The target was a DinB-like domain-containing protein from Deinococcus, possibly a single domain of it. Its site combined a helical face of hydrophobic and charged side chains, a long loop, and a patch rich in aromatic residues.

Target sequence: MAALRAFYPTSEVALAQLHREIDAFEQALHGAAPHWGTRMPGRDWTPAQEAEHTILVNEGTAKLARLLLSERPLRETAPQEGRTENGRRLAPPGTEPGPEQPLETLLARNAATRALLAGVQADPNPDRTFPHPFMGNIDALDWLRMAAWHTRHHRKTLQAGVDRLTAGERTED

Starting minibinder, 63 residues: MSKVEKLFKEIAKERGISEEVAFYMYIFYTVYVNEGDKEDLMEDLKKILTPEELKKVEELLDE

This is the structural model for those sequences.
Amino acid sequence: MAALRAFYPTSEVALAQLHREIDAFEQALHGAAPHWGTRMPGRDWTPAQEAEHTILVNEGTAKLARLLLSERPLRETAPQEGRTENGRRLAPPGTEPGPEQPLETLLARNAATRALLAGVQADPNPDRTFPHPFMGNIDALDWLRMAAWHTRHHRKTLQAGVDRLTAGERTED
Amino acid sequence: MSKVEKLFKEIAKERGISEEVAFYMYIFYTVYVNEGDKEDLMEDLKKILTPEELKKVEELLDE
Repeated sequence: MAALRAFYPTSEVALAQLHREIDAFEQALHGAAPHWGTRMPGRDWTPAQEAEHTILVNEGTAKLARLLLSERPLRETAPQEGRTENGRRLAPPGTEPGPEQPLETLLARNAATRALLAGVQADPNPDRTFPHPFMGNIDALDWLRMAAWHTRHHRKTLQAGVDRLTAGERTED
Repeated sequence: MSKVEKLFKEIAKERGISEEVAFYMYIFYTVYVNEGDKEDLMEDLKKILTPEELKKVEELLDE
């Protein structure tokens, strides 16, 4: 968390960056359209799967942050520790359930998440936290910092994978 | 761990989906418990779950 707080030191900076990454992710989705259902080289995922994962994280994070910023009493939730497999953080498998989501559906979901975050301000509040599997109990501002970084990470992964497919690289390699 | 959290982990294991996706299902559930909008929860979970799995979640909510 210390590095993310240094990169995004205030609510204004963190939210401005998160909105920029959501918009940049939208552009990356449009760029992925030619290869939407084709597994990216060196990954278990298609562009559609990369996009849905990122959007699910942002949907959950936006709703959780709004809950933490509200005055509603929090009901008890059990802490959940992060999991690893073979000493590595778990990556989503290429066998994820459910049907592949159409590009237009994910674009709409990304836009709806942007709308949920419109006008949001998140001052530090150590009394209003939710357990993150790897970062412990963090407040709404830290959840939004994580979302900004995570969206950028997957945008770059998606763009790199799409670029390799456009260059004619095969998915099995 | 709640009955719903256990169900999400079981579904994740059976279908080979990641623990991260299972965690975001648990986030959607947690928001519902605090905001009381069952239709929003079911709409969010429908993005991930089959109708049969959704029915199991609904039955646990009625307990």

All structures and binding effects described here were computed, not measured.

Step 1 evaluated E5G/E20K/F28L, which was predicted to bind more weakly than the starting design. It put a flexible glycine in binder helix 1, and reversed a charge and removed a ring in helix 2. Neither design could be docked reliably, so contacts offered no explanation.

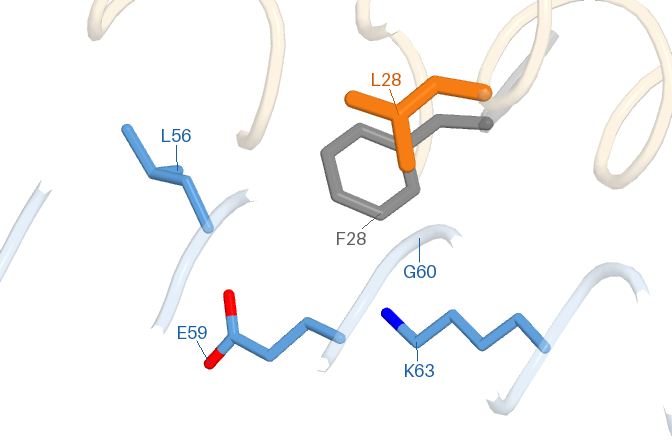
F28L near target L56, E59, G60 and K63, with the old side chain gray, the new one orange and target residues blue. Here and below, any dashes link polar atoms that lie close in one sampled model; the description keeps to bonds found in a majority of the models.

In step 2, predicted affinity after E19M/E35Y improved greatly, and the binder took on a defined position. Both mutations replaced helix 2 glutamates with more hydrophobic residues. Y35 lay against target L67 and R72, plausible partners for an aromatic ring, while M19 had no consistent contact. Their contributions were not separated, and both entered the current lead.

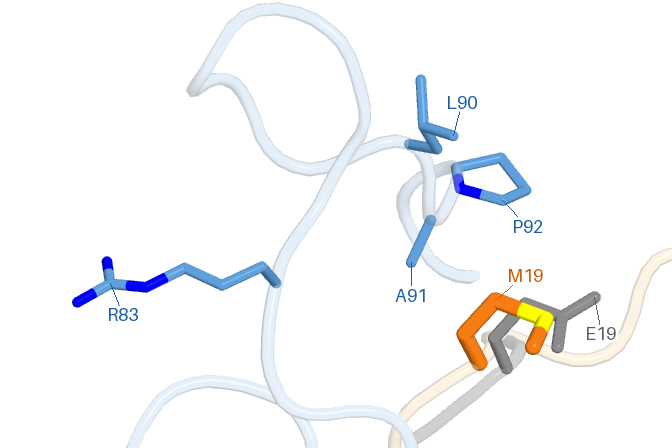
E19M beside target R83, L90, A91 and P92.

Making Y26R/I48L in step 3 sent predicted binding far down. Y26 in helix 2 had rested on target A78, and I48 in helix 3 on target L56. The variant had no dependable placement, leaving open whether the new charge or the altered branching was responsible.

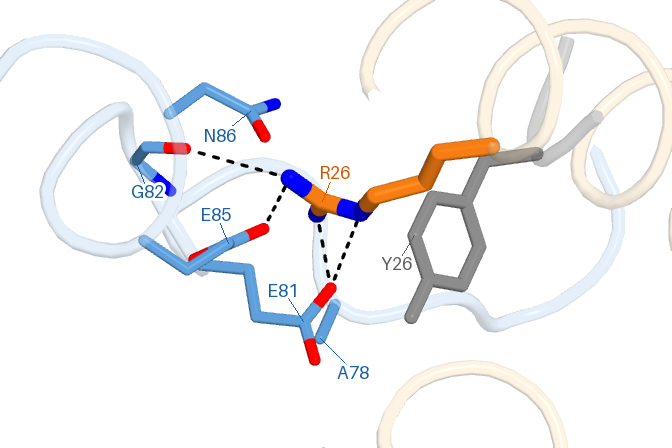
Y26R with target A78, E81, G82 and E85.

Step 4 tested E5D/G16N/E20R/Y24L, modelled as binding far more weakly than the current lead, with no clear binding mode. Binder E5 had hydrogen-bonded to the target's A78 backbone, and loop residue G16 had grazed target T95. In helix 2, E20 had hydrogen-bonded to target H53 and H150, and Y24 to target T61. Several polar links were thus put at risk together.

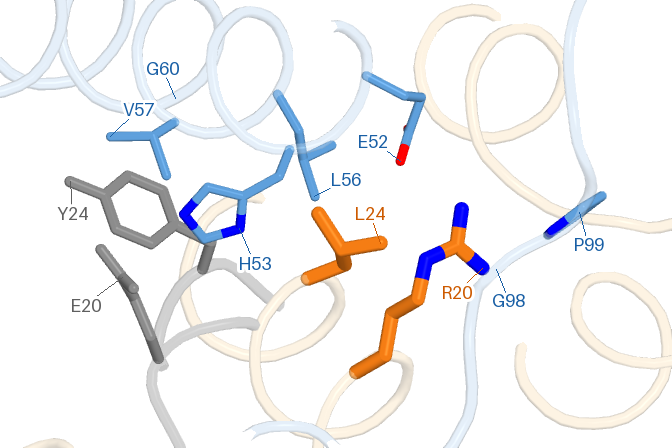
E20R and Y24L overlaid on the earlier design's pose, near target H53, L56, V57 and G60.

Expected affinity after R15H/Y24L, step 5, was sharply reduced, and docking was again uncertain. R15 in helix 1 had lacked a regular partner, whereas Y24 had covered target V57 and G60 while bonding to T61. Leucine has neither ring nor hydroxyl, making Y24L the likelier cause, though it was not tested alone.

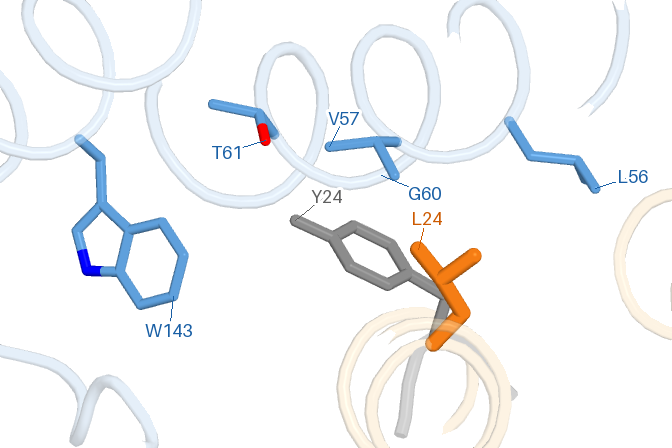
Y24L among target V57, G60, T61 and W143.

With E20A/Y35E in step 6, computed binding fell steeply and no reliable pose remained. Alanine could not reproduce E20's hydrogen bonds to target H53 and H150, and glutamate replaced the ring lying on target L67 and R72. Helix 2 may have lost its hold at both ends.

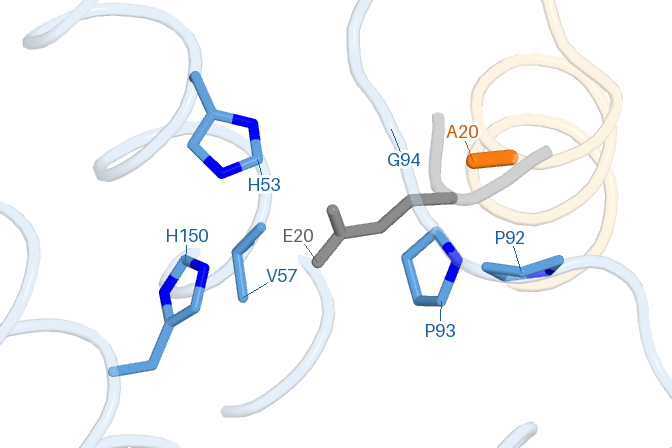
E20A facing target H53, V57 and H150.

Step 7 evaluated A22E/Y35E, predicted to bind more weakly than the current lead. E35 formed a salt bridge with target R72 but lacked tyrosine's packing on target L67, apparently a poor trade. Binder position 22, previously without a stable contact, just brushed target R88. That this variant still docked suggested E20A had contributed to the preceding loss.

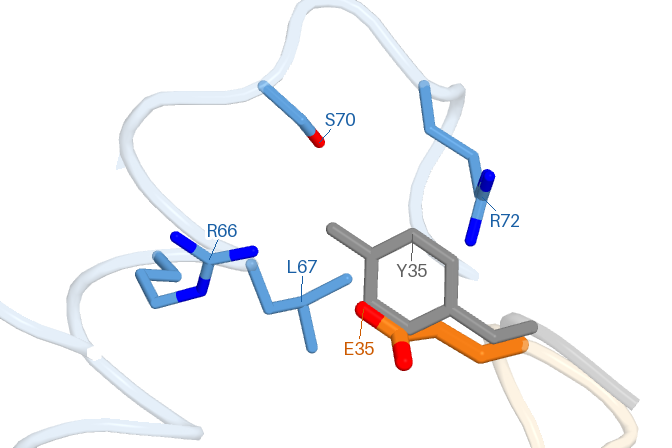
Y35E beside target R66, L67, S70 and R72.

In step 8, modelled affinity after N34E/D40Q/K47Y was greatly reduced. In helix 2, E34 lost asparagine's packing on target R75 and its hydrogen bond to that residue's backbone, plausibly because glutamate lacks an amide donor. In helix 3, Q40 gave up a salt bridge to target K63, and Y47 one to target E59, lying instead on target Q101 and R109. Contacts gained elsewhere did not compensate.

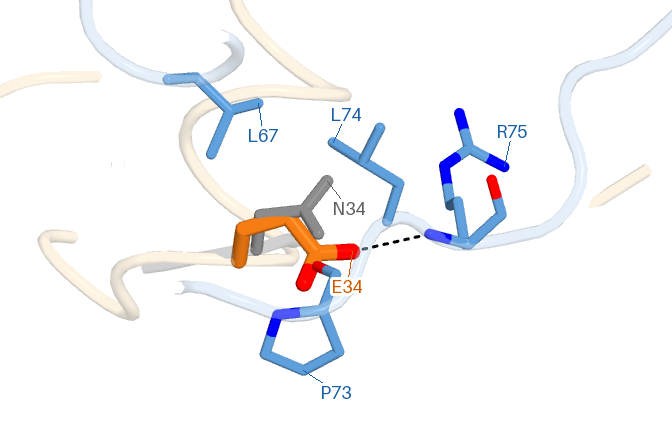
N34E with target L67, P73, L74 and R75.

When V21I/Y26R/D40E was made in step 9, predicted binding went up. The larger I21 in helix 2 kept target L56 and also reached E96. R26 exchanged tyrosine's packing on target A78 for a hydrogen bond to target Q80, and E40 preserved the salt bridge to target K63. All three joined the current lead. Arginine was evidently acceptable at binder position 26, casting suspicion on I48L in step 3.

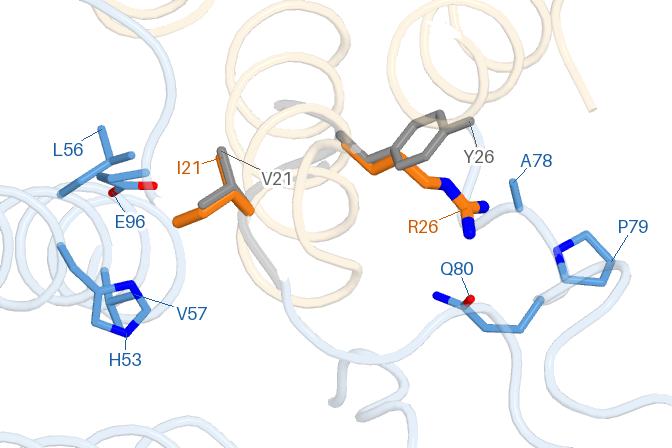
Y26R and V21I with target L56, A78, Q80 and E96.

Step 10 tested I17M/E20D, computed to bind far more weakly than the current lead. D20 still touched target H53 but lost the hydrogen bonds to H53 and H150, suggesting that charge was insufficient without glutamate's reach. In the binder loop, I17 had sat against target P97, while M17 only skimmed target E96.

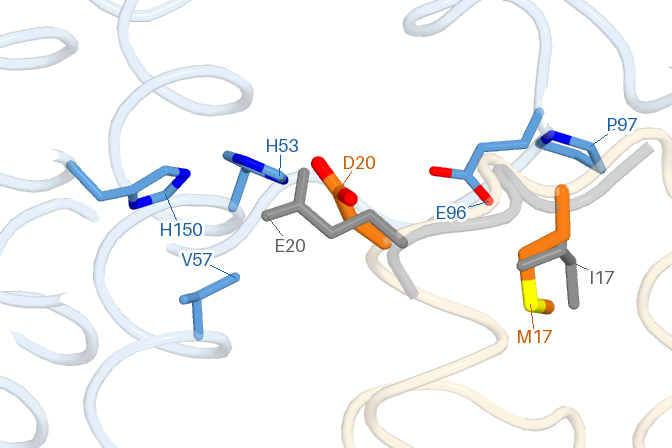
E20D and I17M near target H53, E96, P97 and H150.

Predicted affinity after T30L/V31E/D44Y/K47E, step 11, dropped sharply, and the binder could not be placed with confidence. Binder T30 had contacted target F130, and V31 target K63. Binder D44 and K47 had formed salt bridges with target K63 and E59, respectively. Broken charge pairs or disturbed helix 2 packing could each have been responsible.

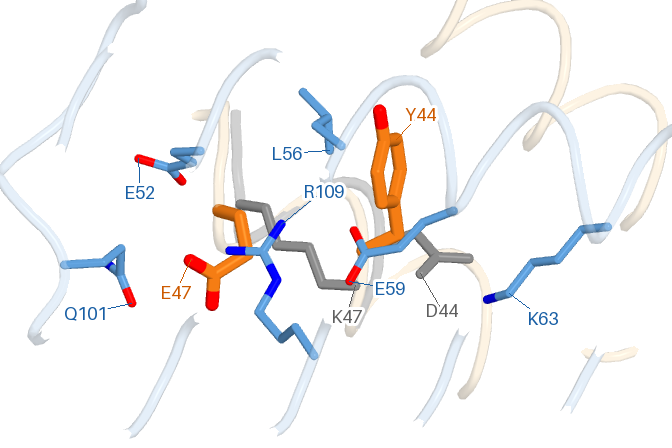
K47E and D44Y overlaid on the earlier design's pose, near target L56, E59, K63 and R109.

Making I17M/F23M/V31I/K47G in step 12 raised modelled binding. M17 left target P97 and formed a backbone-to-backbone hydrogen bond with target R83. In helix 2, flexible M23 kept target P133 and W143 while exchanging F130 for H132, and the bulkier I31 added target L67 to its K63 contact. G47 surrendered packing and the salt bridge to target E59, but removed a positive charge near target R109 and bonded through its backbone to that of target G98.

All four entered the current lead, with no way to divide the credit. The presence of I17M here pointed to E20D as the likelier problem in step 10.

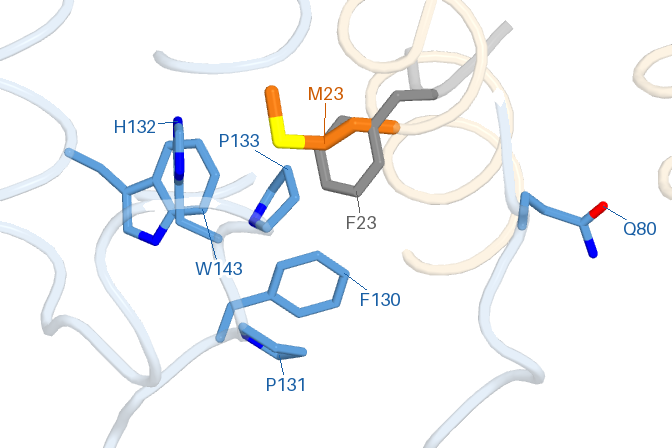
F23M among target F130, H132, P133 and W143.

Step 13 evaluated F28N/Y35T, expected to bind far more weakly than the current lead. Binder F28 had covered target L56 and G60, and Y35 target L67 and R72. Small polar residues probably could not replace those broad surfaces, and no trustworthy complex emerged.

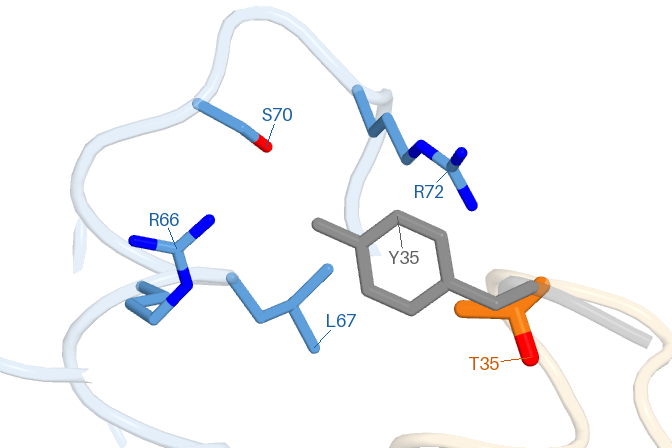
Y35T beside target R66, L67, S70 and R72.

In step 14, computed affinity after K9Y/S18A/V33F was much reduced, with the pose unresolved. K9 in helix 1 had made a backbone hydrogen bond to target Q80, loop residue S18 had lightly touched the target loop around R83, and V33 in helix 2 had nestled against target R75 and T77. Crowding by either new ring was possible but unconfirmed.

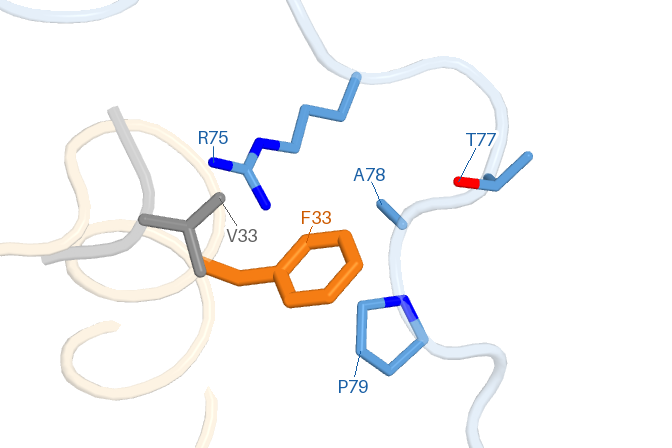
V33F against target R75, T77, A78 and P79.

With M19I/F28Y in step 15, predicted binding went far down and docking became unreliable. Binder M19 had by now settled against target G82, P133 and F134, its backbone bonded to that of R83. Branched isoleucine may have fitted poorly there, or the hydroxyl added to binder F28 may have been unwelcome beside target L56 and G60.

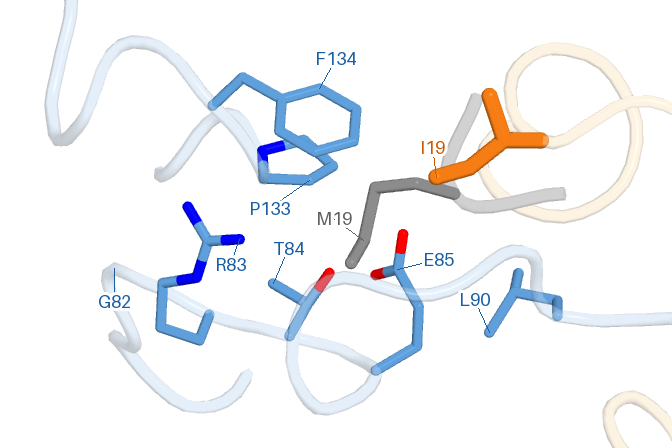
M19I among target G82, R83, P133 and F134.

Step 16 tested F28E/Y35K, modelled as binding far more weakly than the current lead, without a settled orientation. Both rings gave way to charged side chains. Besides sacrificing packing on target L56 and L67, this could have put like charges near target E59 and R72.

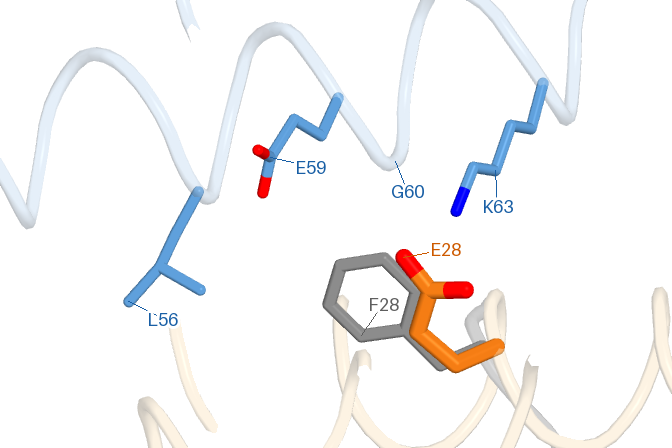
F28E near target L56, E59, G60 and K63.

Expected affinity after M17I/M19E/Y35E, step 17, was greatly reduced. Binder positions 17 and 19 both lost their backbone bonds to target R83, although E19 still met target P133 and F134. E35 hardly reached target L67 and R72, and binder E20 lost its bond to target H53, suggesting a widespread loosening.

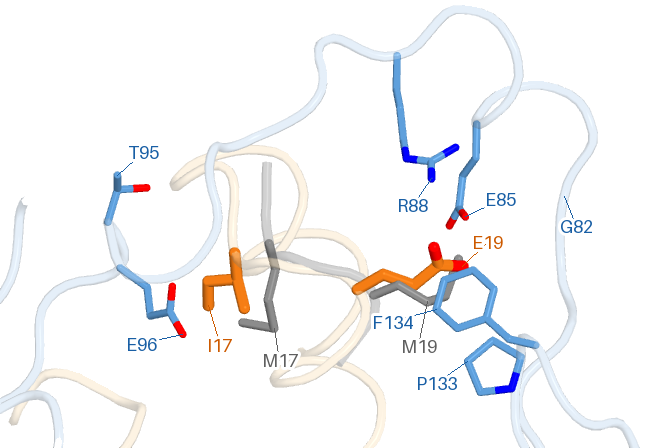
M19E and M17I with target G82, E85, P133 and F134.

The best design was that of step 12, carrying I17M/E19M/V21I/F23M/Y26R/V31I/E35Y/D40E/K47G. It had a confidently modelled interface and was predicted to bind far more strongly than the start.

Final sequence: MSKVEKLFKEIAKERGMSMEIAMYMRIFYTIYVNYGDKEELMEDLKGILTPEELKKVEELLDE

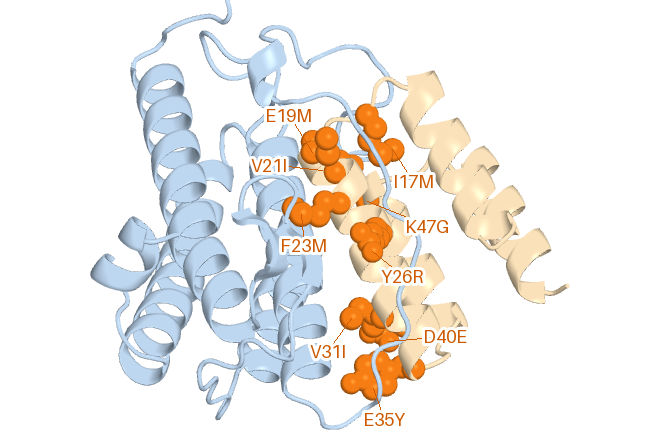
The final complex, with the target pale blue, the binder pale orange and side chains that differ from the start as orange spheres.

The predictions favored an interface carried by binder helix 2. At one end, they favored glutamate at 20 for target H53 and H150, and methionine at 19 against target P133 and F134, with the neighboring binder backbone bonded to target R83. In the middle, the aromatic Y24 and F28 covered the target helix from L56 to T61, hydrophobic M23 and I27 met target W143, and R26 donated hydrogen bonds to target T77 and A78. At the other end, I31, N34 and Y35 gathered around target L67, with the N34 amide bonded to the target's R75 backbone. Helix 3 supplied acids at 40 and 44 for target K63, glycine at 47 beside target G98, and isoleucine at 48 on target L56.

The predictions disfavored variants that shortened or reversed the charge of binder E20, replaced Y24, F28 or Y35, or removed the acids facing target K63. Because every step changed several residues, these preferences were better supported in combination than one by one.